Researcher: The target is UPF0473 protein AOC36_06010, from the Terrabacteria group.

Target sequence: MDETTMIVIDNEGNEVTMEILFTFKDDNYGKEYVLYINPEDEDGEVYVSSYTEEGELLDITDEQEWDMIEEVFNAFILKHDEDLVH

Starting nanobody: QVQLQESGGGLVQAGGSLRLTCALSERVSGLIRMGWFRQPPGKEREFVASLIVINGGTHYTDSVKGRFTISRDNAENTLYLQMNSLKTEDTAVYYCAAHASVDDGRLRLRFYWGQGTQVTVSS

Predicted complex (target, then binder):
Amino acid sequence: MDETTMIVIDNEGNEVTMEILFTFKDDNYGKEYVLYINPEDEDGEVYVSSYTEEGELLDITDEQEWDMIEEVFNAFILKHDEDLVH
Amino acid sequence: QVQLQESGGGLVQAGGSLRLTCALSERVSGLIRMGWFRQPPGKEREFVASLIVINGGTHYTDSVKGRFTISRDNAENTLYLQMNSLKTEDTAVYYCAAHASVDDGRLRLRFYWGQGTQVTVSS
């Protein structure tokens, strides 16, 4: 766990520091994914991108790919909720 | 119904300290992030600090770095903001916020806000 943040360029060209929630790899798509949020937003959204070895973020446009990511996200959140129950 | 209640505000002289507390009325399933925002007199609400629940990561606006510390007590369902070396420009209404996942998916978040607590720093 070397880094919990990353820099994203917004529509105005400004650097925005984002907090990484987690990353995962999917063997079916052969891609790695990062889920992140803007820690400064009042109305935060969870963002997801795939990324290359060079660190380039790529959009997710395939509906089945989105469904898979959502399933992983929900499982991840449920796992962390278990830690709070006990 | 989840409610957030801030406390610990008040009047303090510059250089002093205050500790804000945010109590959640019940455990929030799927909690992602908690944070503090503030609204100075005559200005828009601005970010102060946040804590990412899953990894403990923290983020602060530049003007409070080294002076403010955000922390959380899971057992008591409580978020704290320790404010040291207070300055007059820290005068504001401070709000606690929480972001949680929604069961229906699609990476949507539910947002919870407190009512605010006044912090006034006199010179």
């Amino acid at each position: 766990m070397d880094e919990t943040t990353m820099i994203v360029i917004d529509n105005e060209g400004n650097e925005v520091t984002m907090e990484i929630l987690f990353t995962f790899k999917d063997d079916n798509y052969g891609k790695e994914y990062v889920l992140y949020i803007n820690p400064e937003d009042e109305d935060g959204e969870v963002y997801v991108s795939s990324y290359t070895e060079e660190g380039e973020l790529l959009d997710i446009t395939d509906e089945q790919e989105w469904d898979m990511i959502e399933e992983v996200f929900n499982a991840f959140i449920l796992k962390h909720d278990e830690d709070l129950v006990h | 119904q989840v409610q957030l209640q801030e406390s610990g505000g008040g009047l303090v002289q510059a250089g002093g300290s205050l500790r804000l507390t945010c109590a959640l009325s019940e455990r929030v399933s799927g909690l992602i992030r908690m944070g503090w925002f503030r609204q100075p007199p005559g200005k828009e609400r601005e970010f102060v600090a946040s804590l990412i629940v899953i990894n403990g990561g923290t983020h602060y606006t530049d003007s409070v770095k080294g002076r403010f510390t955000i922390s959380r007590d899971n057992a008591e369902n409580t978020l704290y903001l320790q404010m040291n070396s207070l300055k007059t420009e820290d005068t504001a209404v401070y709000y606690c916020a929480a972001h949680a996942s929604v069961d229906d998916g699609r990476l949507r978040l539910r947002f919870y806000w407190g009512q605010g607590t006044q912090v006034t720093v006199s010179s």

Modeller: All structures and outcomes here are computed predictions, with nothing measured in a laboratory.

Researcher: The first mutant is I54→P/L107→S. Binder I54 rests against target L21, F76 and H80, and binder L107 against target V46, W66 and F73. What happens?

Modeller: Predicted binding is greatly reduced, and no reliable pose emerges. Proline may distort CDR2, while serine probably gives up hydrophobic contact in CDR3.

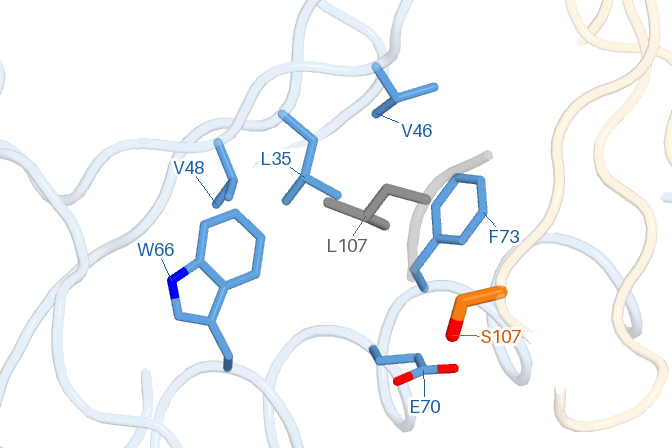
L107→S overlaid on the baseline pose near target V46, W66 and F73, with the old side chain gray, the new orange and target residues blue. Only one of the repeated predictions is pictured each time, with dashes for its possible hydrogen bonds; the text follows the consensus of the predictions, so the two can differ.

Researcher: What about S50→N/F111→L? The serine hydrogen-bonds to target P39's backbone, and the phenylalanine contacts target D43 and G44.

Modeller: Predicted binding is essentially unchanged, so the baseline stays. Asparagine still touches P39 and leucine D43, perhaps preserving enough contact.

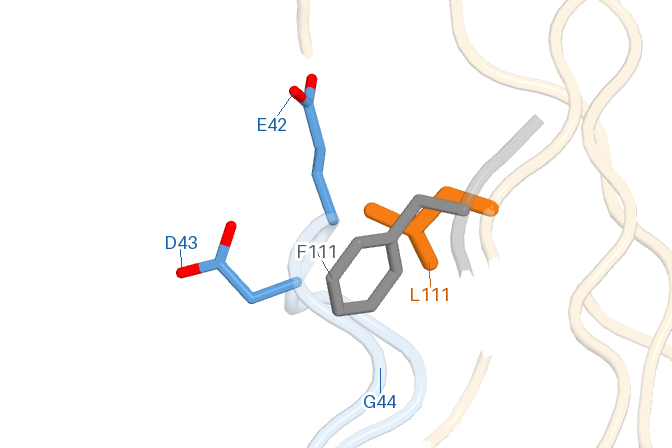
F111→L beside target E42, D43 and G44.

Researcher: Binder R106 lies against target E70. How does R106→A fare?

Modeller: It is a better predicted binder and becomes the baseline. Alanine only grazes target E70 and F73, so the benefit may come from shedding a long, flexible side chain.

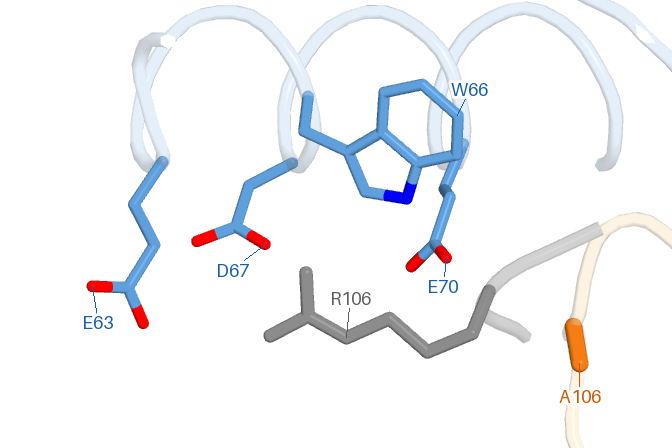
R106→A near target W66, D67 and E70.

Researcher: And H59→W, where the histidine touches target T17 and P39?

Modeller: The modelled interaction gets weaker. Tryptophan adds target T5, M18 and a hydrogen bond to E19, but binder R33 and F47 lose target I37 and P39, respectively. Its bulk may displace neighbouring contacts.

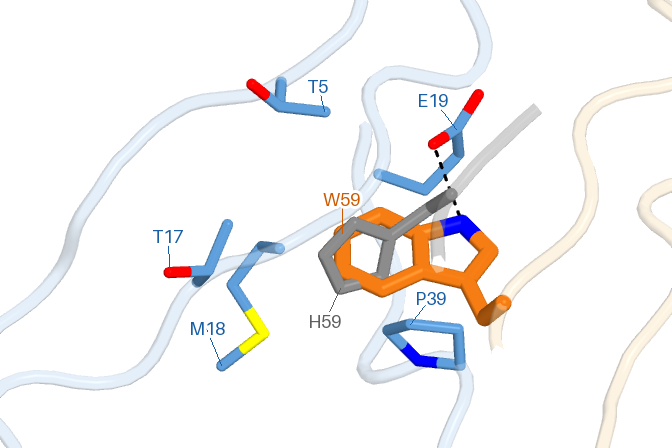
H59→W among target T5, T17, M18, E19 and P39.

Researcher: Binder N55 hydrogen-bonds to target I20's backbone. What does N55→E do?

Modeller: The mutant is far less likely to bind, by the model, and has no convincing placement. Glutamate's side chain cannot donate a hydrogen bond, and this acidic target may repel it.

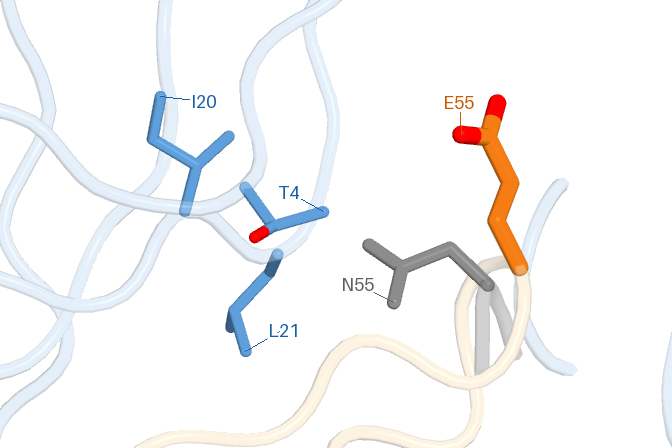
N55→E on the baseline pose, near target T4, I20 and L21.

Researcher: In I52→K/F111→Y, the isoleucine contacts target E19, and the phenylalanine brushes target E42 and G44. The result?

Modeller: This is a much poorer predicted binder, without a dependable pose. Lysine might seem to suit E19, but the site may need nonpolar contact. Neither replacement is tested alone.

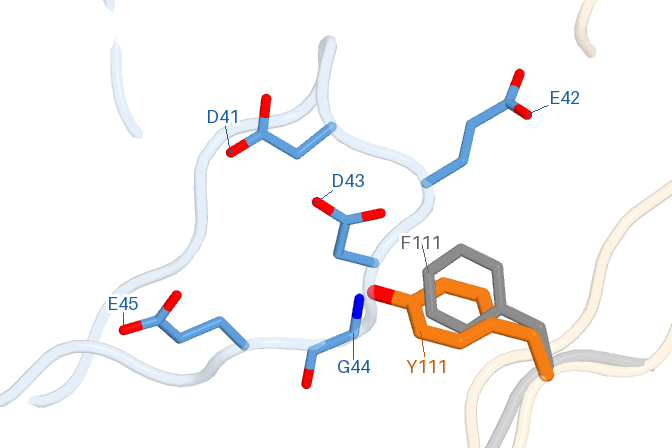
F111→Y on the baseline pose, near target E42, D43 and G44.

Researcher: What of I32→F/H59→Y? The isoleucine sits against target L21, F73 and I77, the histidine against target T17 and P39.

Modeller: Predicted binding falls sharply, leaving the pose uncertain. Either larger ring could crowd the interface.

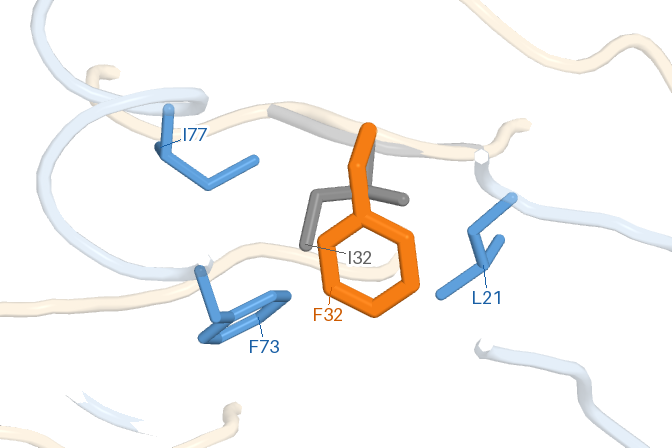
I32→F on the baseline pose, near target L21, F73 and I77.

Researcher: Binder S50 has no consistent contact in this baseline. What follows from S50→W?

Modeller: It is predicted to destabilize the complex severely, and no clear arrangement emerges. Since asparagine is tolerated in the earlier pair, tryptophan is probably too large.

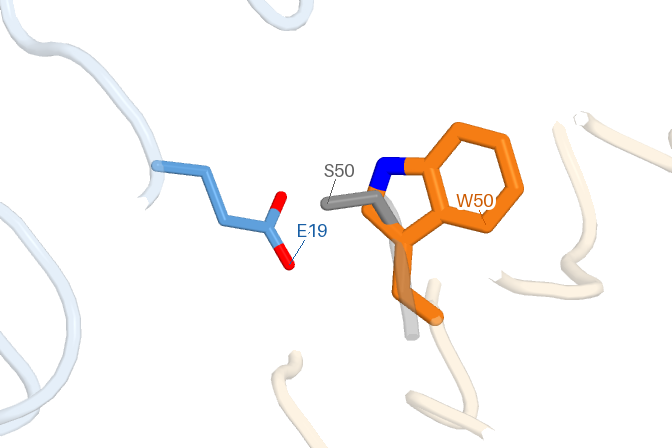
S50→W near target E19.

Researcher: And R110→E/F111→D? The arginine has no regular target partner, while the phenylalanine skims target E42 and G44.

Modeller: Predicted binding is improved, and both replacements join the baseline. Glutamate has no regular partner either, and aspartate just reaches E42. Elsewhere, binder N55 and H59 gain hydrogen bonds to target E19, and binder S101 meets target I77. The benefit may be indirect, through loop shape, and neither replacement can claim it alone.

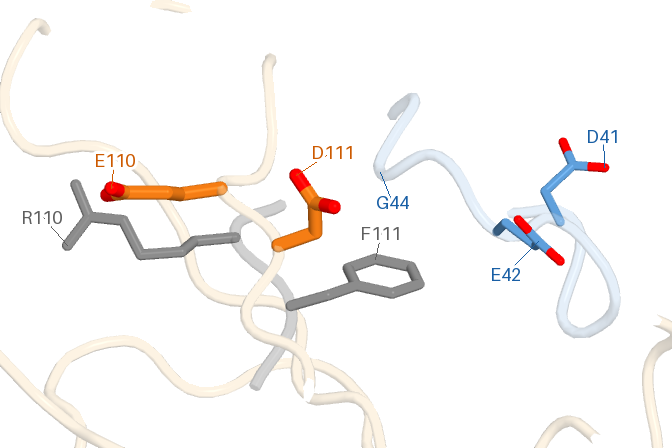
R110→E/F111→D near target D41, E42 and G44.

Researcher: Binder I52 contacts target E19, and binder H99 hydrogen-bonds to target E42's backbone. How about I52→L/H99→R?

Modeller: The modelled interaction gets much weaker. Leucine adds target L21, and arginine bonds to target D41's backbone. Binder I32 loses L21, and binder R33 loses target I37 and D41, suggesting that the newcomers compete with their neighbours.

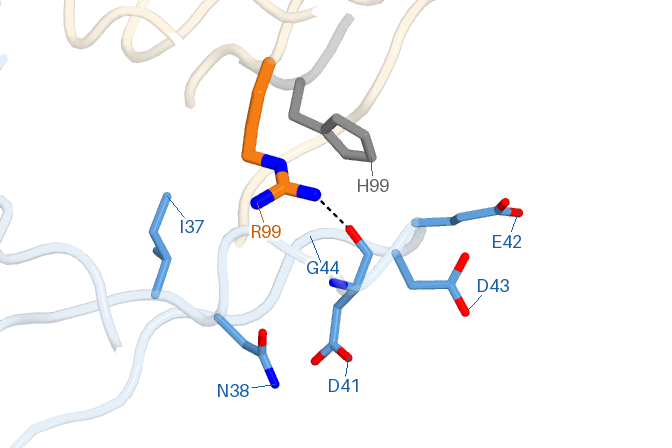
H99→R near target I37, D41 and E42.

Researcher: Binder I54 now touches target L21 and F76. Does I54→V matter?

Modeller: Predicted binding is about the same, so the baseline keeps isoleucine. Valine holds both contacts and reaches target H80, so a smaller branched side chain apparently suffices.

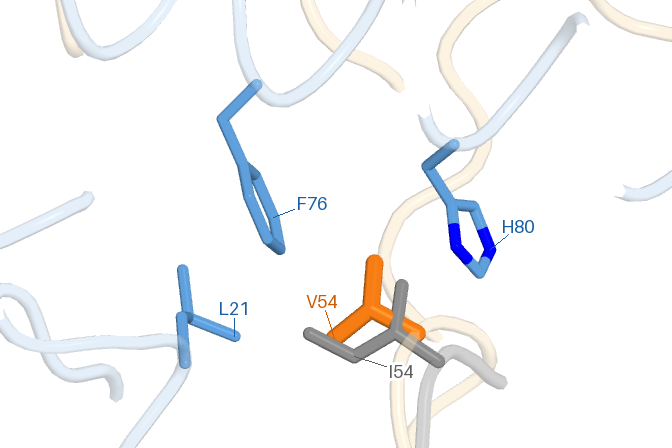
I54→V beside target L21, F76 and H80.

Researcher: What about I52→R alone, at that contact with target E19?

Modeller: It is a far poorer predicted binder, with no trustworthy pose. Alongside the lysine and leucine mutants, this suggests isoleucine's shape matters more than pairing charges.

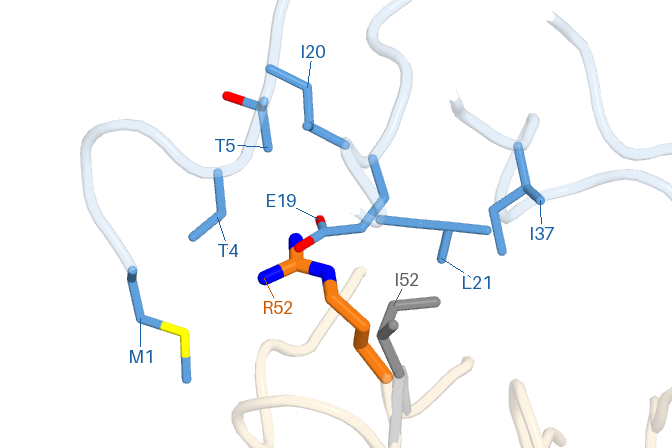
I52→R on the baseline pose, near target E19, L21 and I37.

Researcher: Take G56→V/S101→V. The glycine lacks a persistent contact, and the serine lies against target F73 and I77. What changes?

Modeller: Predicted binding drops steeply, and the placement is unresolved. Valine might strain a turn at 56 or overfill the space at 101.

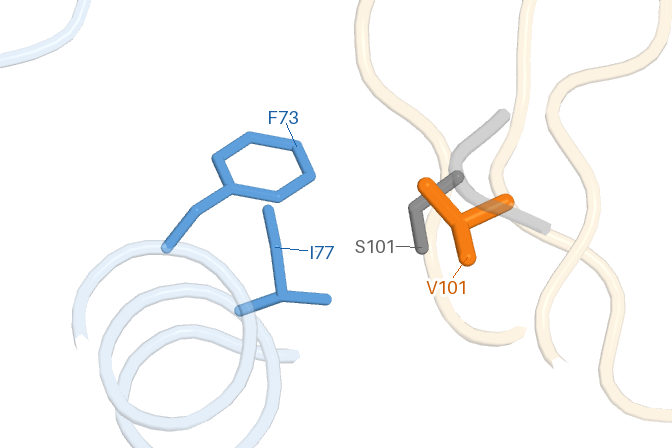
S101→V on the baseline pose, near target F73 and I77.

Researcher: And S29→A/I32→A? The serine hydrogen-bonds to target D81, and the isoleucine meets target L21 and I77.

Modeller: This mutant is less likely to bind, by the model. Binder A29 only brushes target L78 and D81, and binder A32 target I77. Losing the hydroxyl, the hydrophobic bulk or both is the likely cost.

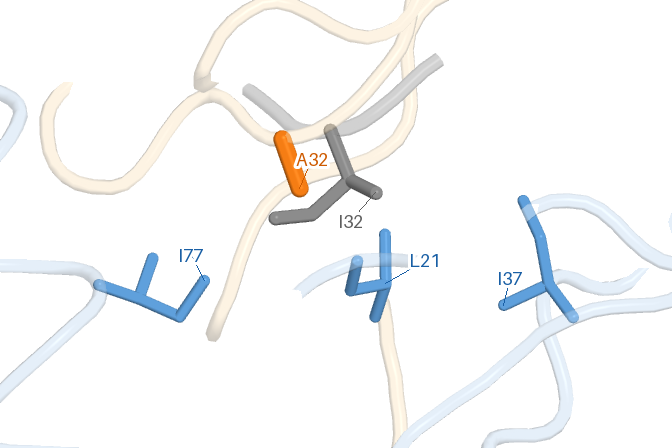
I32→A near target L21, I37 and I77.

Researcher: Binder G30's backbone bonds to target D81. Binder L109 touches target G44 and V46, with a backbone hydrogen bond to G44. How does G30→A/L109→E compare?

Modeller: Predicted binding is reduced. Alanine keeps the D81 bond, while glutamate keeps both contacts but loses the G44 bond. A charge may be unwelcome beside nonpolar V46, though alanine could contribute.

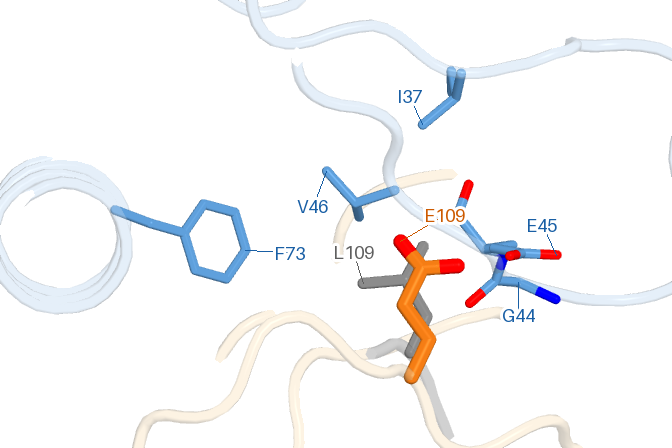
L109→E beside target G44, E45 and V46.

Researcher: Binder R33 contacts target I37 and hydrogen-bonds to the target backbone at P39 and D41. What does R33→I give?

Modeller: It is predicted to destabilize the complex greatly, with no credible pose. Isoleucine's branched shape may fit poorly, with nothing to offset the lost bonds.

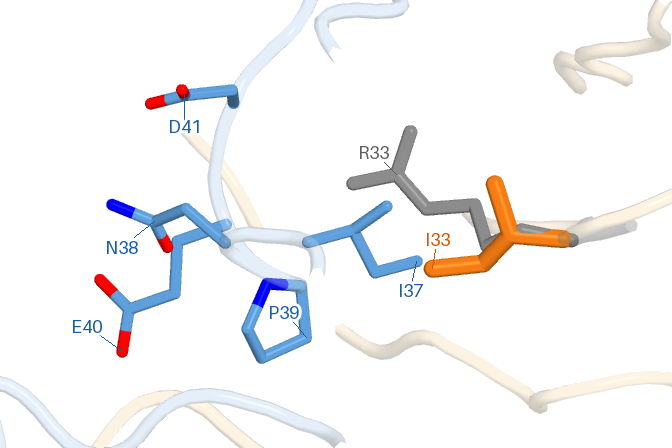
R33→I on the baseline pose, near target I37, P39 and D41.

Researcher: What about R33→F/L107→F, replacing that arginine and the leucine against target V46, W66, E70 and F73?

Modeller: The modelled interaction gets stronger, making this the baseline. Binder F33 rests on target P39. Binder F107 keeps leucine's contacts, adds target V48 and I69, and forms a backbone hydrogen bond with V46. Binder R108 also gains a salt bridge to target E45. Fuller packing of a hydrophobic pocket is plausible, but the replacements' contributions cannot be separated.

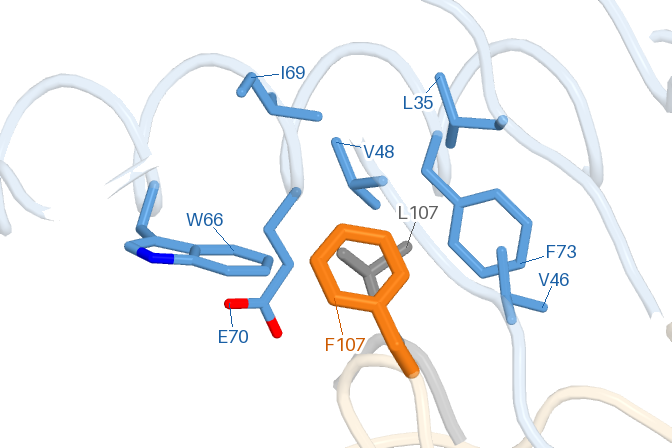
L107→F among target V46, V48, W66, I69 and F73.

Researcher: And S29→P/S101→T? The first serine bonds to target D81, and the second touches target F73 and I77.

Modeller: Predicted binding is much reduced. The binder shifts, neither new residue holds a lasting contact, and the salt bridge to target E45 disappears. Proline may reshape CDR1, or threonine may crowd the target's helix.

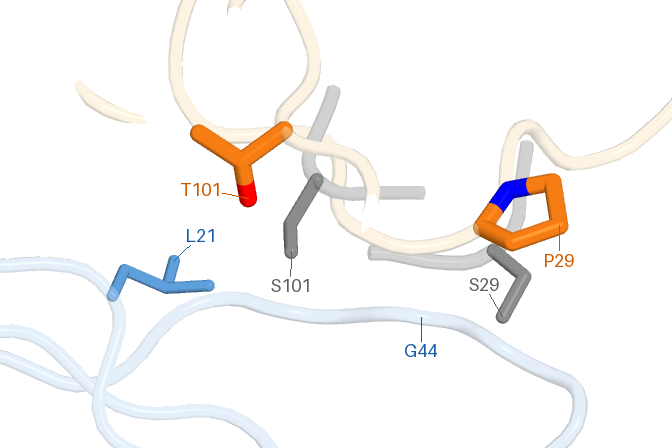
S29→P/S101→T with target L21 and G44, the old binder overlaid on the new pose.

Researcher: Which design is best overall?

Modeller: The one carrying R33→F/R106→A/L107→F/R110→E/F111→D. It is a far better predicted binder than the start, with a confidently modelled interface.

Its sequence: QVQLQESGGGLVQAGGSLRLTCALSERVSGLIFMGWFRQPPGKEREFVASLIVINGGTHYTDSVKGRFTISRDNAENTLYLQMNSLKTEDTAVYYCAAHASVDDGAFRLEDYWGQGTQVTVSS

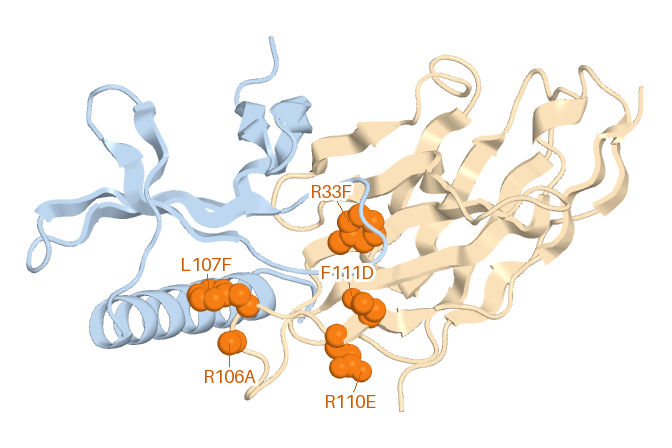
The final complex, with the target pale blue, the binder pale orange and side chains that differ from the start as orange spheres.

Researcher: What does this target want from a binder?

Modeller: The predictions favor fitted hydrophobic side chains: binder F107 among target V48, W66, I69 and F73, binder I32 against target L21, F73 and I77, and binder L109 on target V46. They also favor isoleucine at binder position 52, and accept isoleucine or valine at 54 and, alongside F107, phenylalanine at 33.

Around these, they favor hydrogen bonds from binder S29 and G30 to target D81, binder N55 and H59 to target E19, and binder H99 to the target backbone at D41 and E42. In CDR3, they prefer small residues at 101 and 106 and the acidic pair at 110 and 111.

They disfavor tryptophan at binder positions 50 and 59, arginine at 52, glutamate at 55 and isoleucine at 33. Prolines at 29 and 54 are suspect, though seen only in pairs. Despite the target's acidity, fit appears a better guide than added positive charge.